User: The target is Protein TAPETUM DETERMINANT 1-like, from commelinids.

Target sequence: MAATLNIFLAILLLSITNGAYGESGGVSYIHVSQARTGRSVEGQPEYEVTVSNKYFCAQSNVLVNCFGLNSVKPVDPRVIKPVDAKRCSINEGKPIPALSQVKFTYAWKTPQDFPVVSALEFC

Starting minibinder: NRELRRQQIEREYRAAKQQLEQQLDQAFDNYDAAMSQDLSPEQREELKRALTAKLAELRRQHQEARREYHRALQ

Advisor: All structures and binding effects here are computed estimates, which only experiments could confirm.

User: The first step swaps the binder's glutamine 23 to tyrosine and leucine 24 to tyrosine. Gln23 hydrogen-bonds to target Thr17, and Leu24 rests against target Tyr29, Tyr55 and Phe56. True or false: predicted binding falls below that of the parent sequence, the best design so far.

Advisor: True, it is predicted to bind far less well, with no reliable placement on the target. Tyrosine may be too bulky for Leu24's aromatic surroundings, though either swap could be responsible.

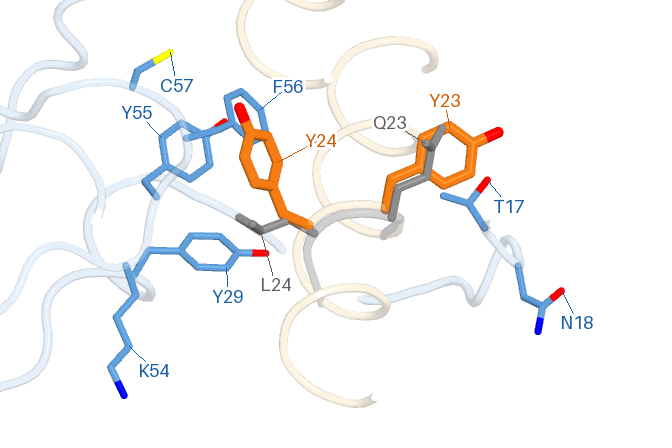
Glutamine 23 to tyrosine and leucine 24 to tyrosine, overlaid on the parent pose near target Thr17, Tyr29, Tyr55 and Phe56, with old side chains gray, new ones orange and target residues blue. Here and below, any dashes link polar atoms that lie close in one sampled model; the description keeps to bonds found in a majority of the models.

User: Next come arginine 66 to lysine and tyrosine 69 to arginine. Arg66 grazes target Cys123, while Tyr69 has no lasting contact. True or false: these cost predicted binding.

Advisor: False; predicted binding gains greatly, and this becomes the parent sequence. Lys66 hydrogen-bonds to the backbone of Cys123, while Arg69 stays clear. Lysine may fit the target's chain end better, but neither swap is tested alone.

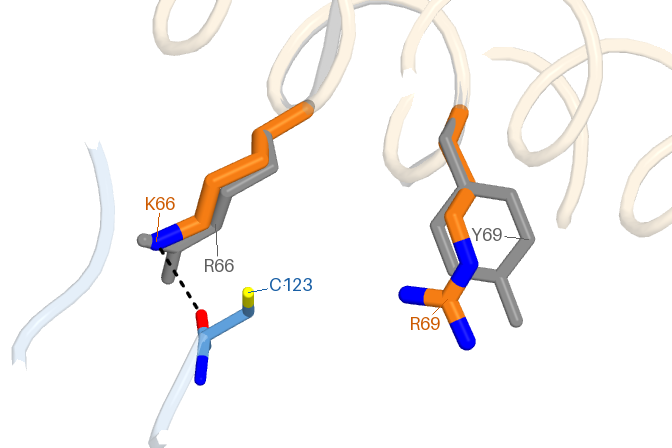
Arginine 66 to lysine and tyrosine 69 to arginine, with target Cys123.

User: Would glutamate 21 to aspartate with leucine 39 to methionine count as affinity-maturing? Glu21 hydrogen-bonds to target Ser24 and Tyr55 and touches Phe56. Leu39, in a loop, makes no stable contact.

Advisor: No, predicted affinity erodes sharply. The binder shifts, and Asp21 keeps the Tyr55 bond and meets target Tyr29 but loses Ser24 and Phe56. Met39 stays clear, so aspartate's shorter reach is the likelier cause.

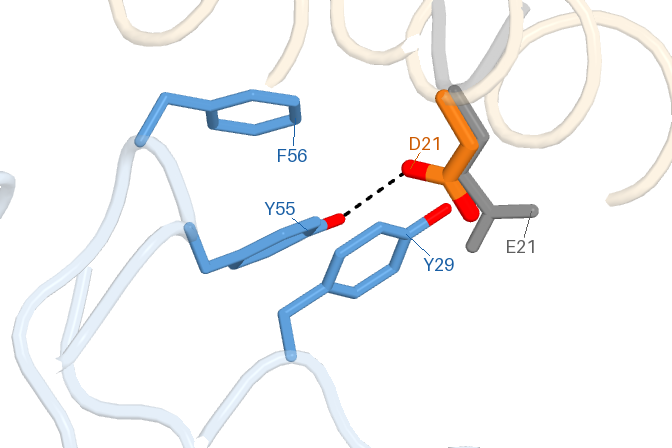
Glutamate 21 to aspartate, beside target Tyr29, Tyr55 and Phe56.

User: Do glutamine 23 to histidine and leucine 58 to arginine reduce the binder's hold? Gln23 now has no firm contact, and Leu58 brushes target Phe56.

Advisor: Yes, the predicted hold is much reduced. Arg58 lies against Phe56 and His23 stays clear, but the binder sits differently. A charge may be unwelcome beside that nonpolar ring.

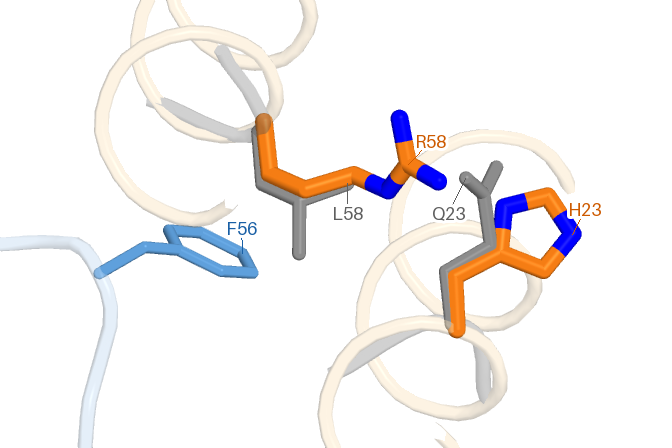
Leucine 58 to arginine and glutamine 23 to histidine, with target Phe56.

User: How does a step with glutamine 26 to asparagine and glutamate 46 to leucine fare? Gln26 skims target Asn18, and Glu46 has no persistent contact in this parent.

Advisor: It fares about equally in the predictions, so the parent sequence stays. Asn26 still skims Asn18 and Leu46 stays clear, suggesting both positions are peripheral.

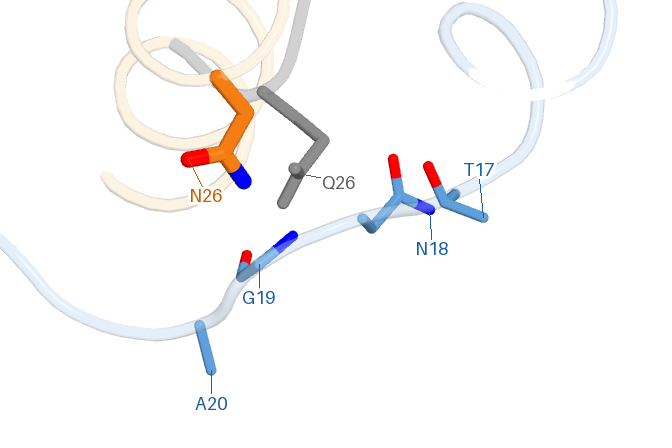
Glutamine 26 to asparagine, near target Thr17 and Asn18.

User: Weaker or stronger: the binder with leucine 51 to lysine and lysine 66 to tyrosine? Leu51 makes no regular contact, and Lys66 bonds to the backbone of target Cys123.

Advisor: Much weaker, by prediction. Tyr66 leans on Cys123 without the hydrogen bond, which may explain the loss. Lys51 stays off the target but could disturb packing between the binder's helices.

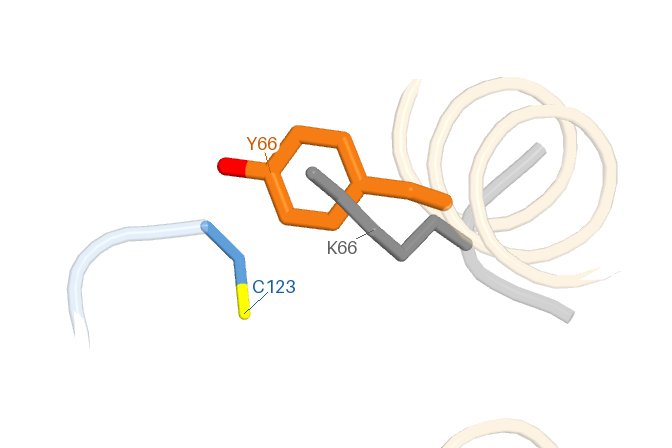
Lysine 66 to tyrosine, beside target Cys123.

User: Take leucine 55 to phenylalanine and histidine 62 to phenylalanine. Leu55 touches target Leu99, and His62 touches target Phe56 and Cys123. True or false: the binder no longer matches the parent's predicted binding.

Advisor: True, it is predicted to bind far less well. Yet the binder's Phe55 adds target Tyr55, Phe56 and Ala98, and Phe62 adds target Cys57. These contacts don't explain the loss, though crowding is possible.

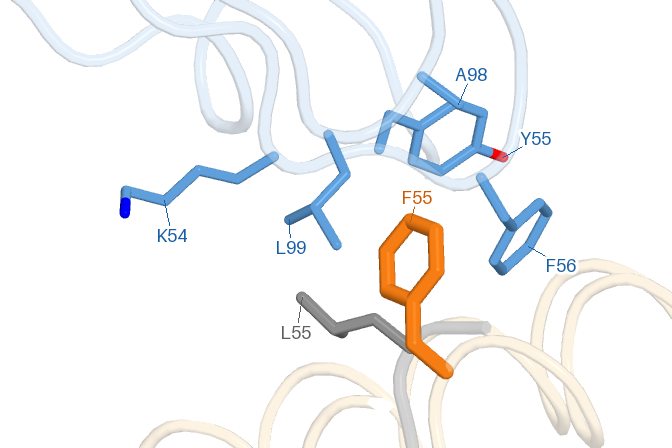
Leucine 55 to phenylalanine, among target Tyr55, Phe56, Ala98 and Leu99.

User: Now aspartate 25 to tyrosine and glutamine 43 to alanine. Asp25 hydrogen-bonds to target Tyr29, and Gln43 grazes target Ile7. True or false: they would cost some binding.

Advisor: True, much of the predicted binding is lost. Tyr25 touches Tyr29 without bonding to it, while Ala43 still grazes Ile7. A carboxylate probably suits Tyr29's hydroxyl better than a ring does.

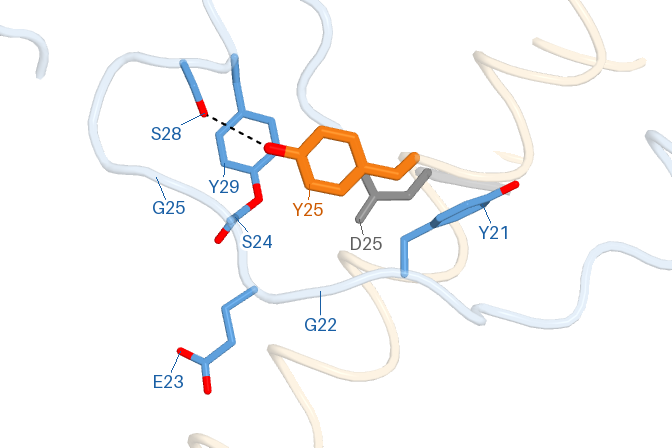
Aspartate 25 to tyrosine, near target Ser24, Ser28 and Tyr29.

User: Would glutamate 21 to arginine with lysine 66 to arginine mature affinity? Glu21 bonds to target Ser24 and Tyr55 but sits near the like-charged target Glu121. Lys66 bonds to target Cys123.

Advisor: No, computed affinity drops steeply, and no dependable pose emerges. Reversing the charge could ease repulsion, but probably sacrifices glutamate's hydrogen bonds. Restoring Arg66 also undoes part of the earlier winning pair, so the blame is uncertain.

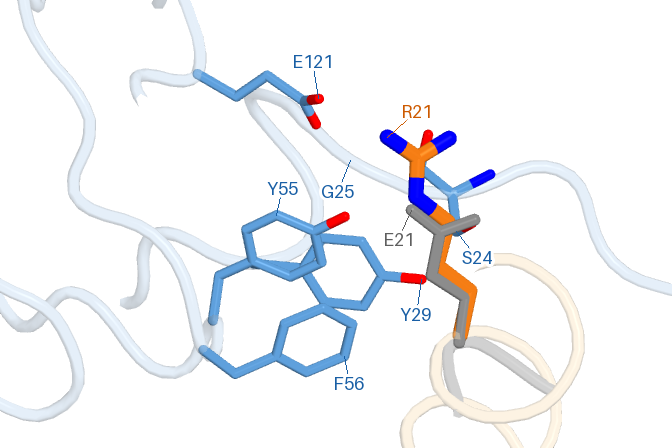
Glutamate 21 to arginine, overlaid on the parent pose near target Ser24, Tyr55 and Glu121.

User: Does pairing glutamate 21 to aspartate with tyrosine 31 to asparagine loosen the hold? Glu21 contacts target Ser24, Tyr55 and Phe56, while Tyr31 has no steady partner there.

Advisor: Yes, the predicted hold is far looser, with no trustworthy placement. Aspartate's recurrence points toward reach mattering at position 21, although losing Tyr31 could also unsettle the binder's fold.

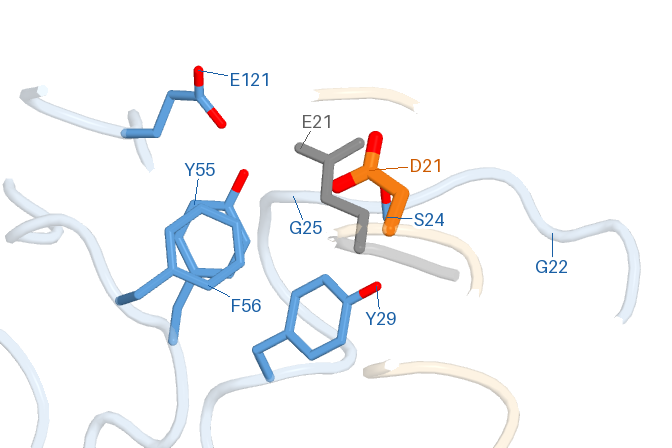
Glutamate 21 to aspartate, overlaid on the parent pose near target Ser24, Tyr55 and Phe56.

User: Briefly, how do glutamine 23 to arginine and aspartate 38 to tryptophan fare? Neither Gln23 nor the loop residue Asp38 consistently touches the target.

Advisor: They fare far worse in the predictions, and the binder finds no convincing position. The old contacts offer no explanation.

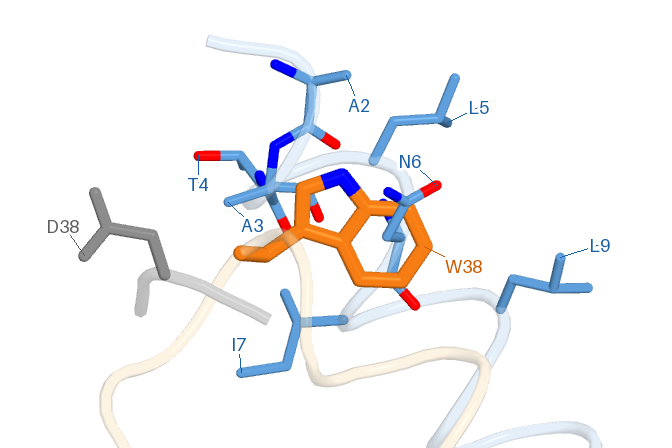
Aspartate 38 to tryptophan, overlaid on the parent pose near target Leu5, Asn6 and Ile7.

User: Weaker or stronger with lysine 17 to tryptophan and alanine 56 to valine? Lys17 lies against target Phe56 and forms a salt bridge with target Glu121. Ala56 brushes target Leu99.

Advisor: Predicted to be much weaker, without a reliable pose. Tryptophan cannot pair with Glu121's charge, and branched valine suits a helix less than alanine, so either could contribute.

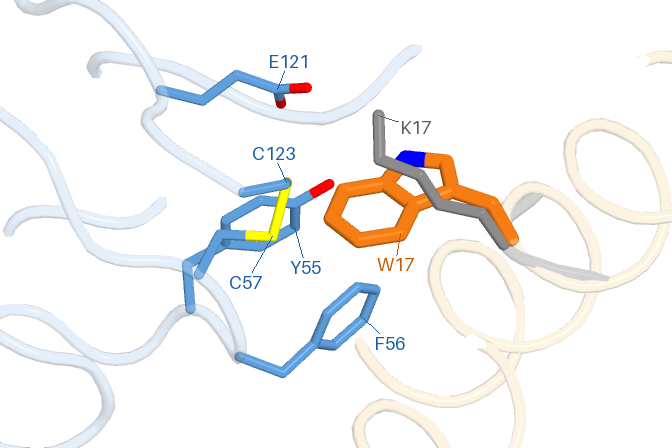
Lysine 17 to tryptophan, overlaid on the parent pose near target Phe56 and Glu121.

User: Consider alanine 34 to glycine and leucine 47 to glutamine. Ala34 has no lasting contact, and Leu47 touches target Ile7. True or false: the binder no longer binds as well.

Advisor: False; it is predicted to bind about as well, and the parent sequence is kept. The pose shifts and neither new residue holds a contact, so touching Ile7 appears dispensable.

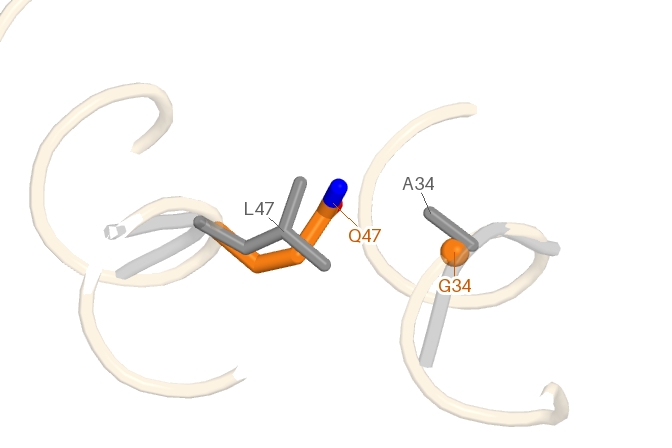
Leucine 47 to glutamine and alanine 34 to glycine, with no target residue close enough to draw.

User: This step swaps leucine 24 to phenylalanine and aspartate 25 to phenylalanine. Leu24 nestles against target Tyr29, Tyr55 and Phe56, and Asp25 bonds to Tyr29. True or false: this costs binding.

Advisor: True, the predicted loss is large, and no credible pose remains. Phe25 cannot make the hydrogen bond, and a ring at position 24 may again be too bulky.

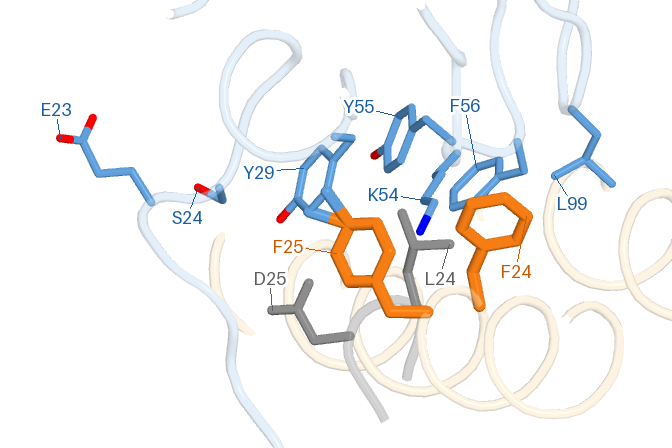
Leucine 24 to phenylalanine and aspartate 25 to phenylalanine, near target Tyr29, Tyr55 and Phe56.

User: Are aspartate 25 to tryptophan and phenylalanine 28 to alanine affinity-maturing? Asp25 bonds to target Tyr29, and Phe28 lies against target His31 and Lys54.

Advisor: No, they badly erode predicted affinity. The binder adopts another pose, with Trp25 bonding to the backbone of Lys54 and Ala28 touching target Leu99. These apparently cannot replace the Tyr29 bond and the phenyl ring's broad packing.

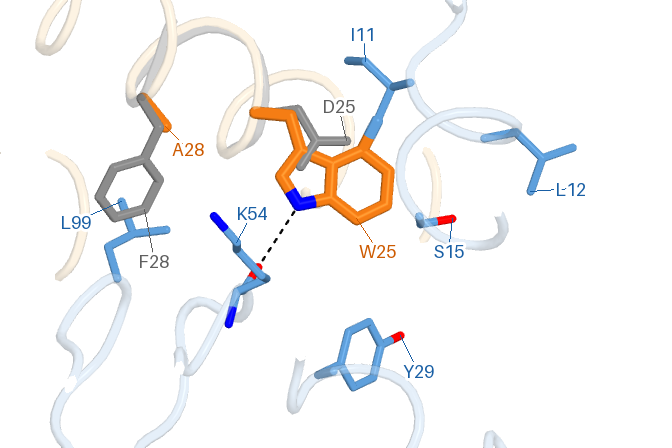
Aspartate 25 to tryptophan and phenylalanine 28 to alanine, with target Tyr29, Lys54 and Leu99.

User: Do leucine 55 to valine and histidine 62 to tyrosine reduce the hold? Leu55 touches target Leu99, and His62 touches target Phe56 and Cys123.

Advisor: No, the predicted hold becomes firmer, making this the parent sequence. Val55 touches both Phe56 and Leu99. Tyr62 keeps histidine's partners, adds target Cys57 and hydrogen-bonds to target Glu121. Compared with the double phenylalanine variant, the hydroxyl at 62, the smaller residue at 55, or both may make the difference.

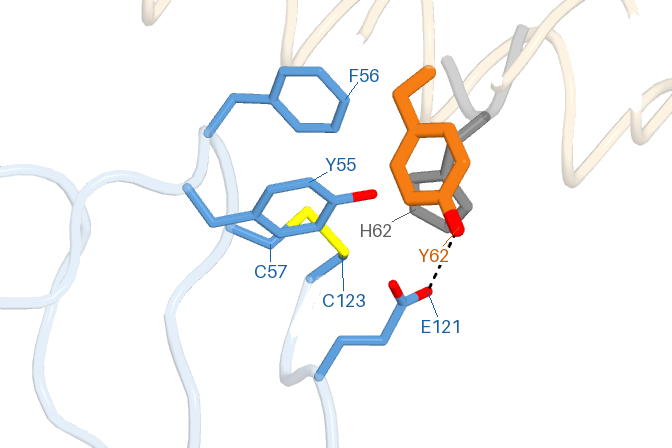
Histidine 62 to tyrosine, among target Phe56, Cys57, Glu121 and Cys123.

User: How do leucine 58 to aspartate and arginine 59 to isoleucine fare? Both old residues now press against target Phe56, and Arg59 also bonds to its backbone and touches target Cys57.

Advisor: Far worse, according to the predictions. The binder sits differently, with Asp58 disengaged and Ile59 against target Leu14. Charge again seems ill-suited to position 58, and isoleucine cannot supply arginine's hydrogen bond.

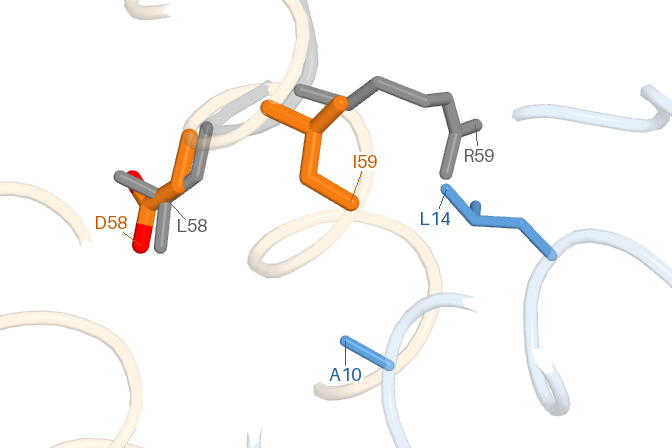
Arginine 59 to isoleucine and leucine 58 to aspartate, with target Ala10 and Leu14.

User: Weaker or stronger with glutamate 21 to aspartate and phenylalanine 28 to valine? Glu21 now touches target Tyr29, Tyr55 and Phe56, bonding to Tyr55. Phe28 rests on target Lys54 and Leu99.

Advisor: Much weaker, as computed. Asp21 keeps Tyr29 and the Tyr55 bond but misses Phe56, and Val28 loses both partners. Both side chains are probably too short.

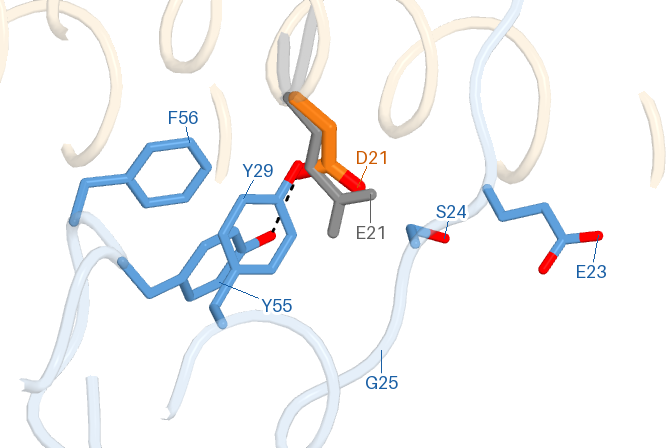
Glutamate 21 to aspartate, beside target Tyr29, Tyr55 and Phe56.

User: Which design is best overall, and what does this target want?

Advisor: The best carries arginine 66 to lysine, tyrosine 69 to arginine, leucine 55 to valine and histidine 62 to tyrosine. Its interface is confidently modelled, and its predicted binding far exceeds the starting design's.

Final sequence: NRELRRQQIEREYRAAKQQLEQQLDQAFDNYDAAMSQDLSPEQREELKRALTAKVAELRRQYQEAKRERHRALQ

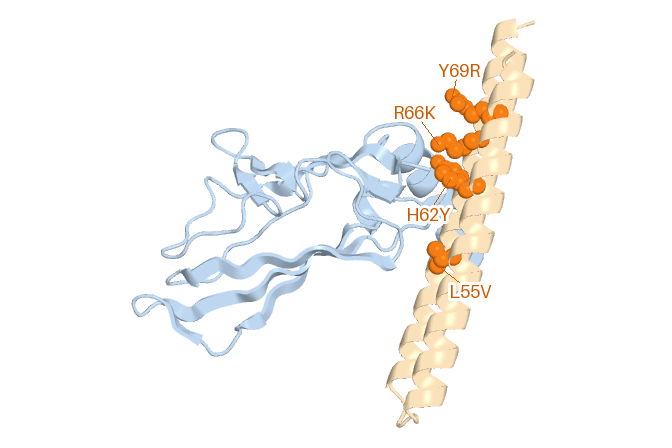
The final complex, target pale blue and binder pale orange, with side chains that differ from the start as orange spheres.

The predictions favor surrounding target Phe56 with nonpolar surface from both binder helices: Leu20, Leu24, Val55, Leu58 and the ring of Tyr62. They also favor a large ring at binder position 28, against target Lys54 and Leu99.

Around that patch, they favor polar side chains of the right length. The binder's Glu21 bonds to target Tyr55, Asp25 to target Tyr29, and Arg59 and Gln63 to the target backbone at Phe56 and Cys123, respectively. Target Glu121 takes a hydrogen bond from Tyr62 and, in the final model, a salt bridge from Lys66.

Binder positions 26, 34, 46 and 47 tolerate the swaps tried. Since all swaps come in pairs, the cautions are inferences: the predictions disfavor rings at binder positions 17, 24, 25 and 66, aspartate or arginine at 21, small residues at 28, charge at 58, and phenylalanines at 55 and 62 together.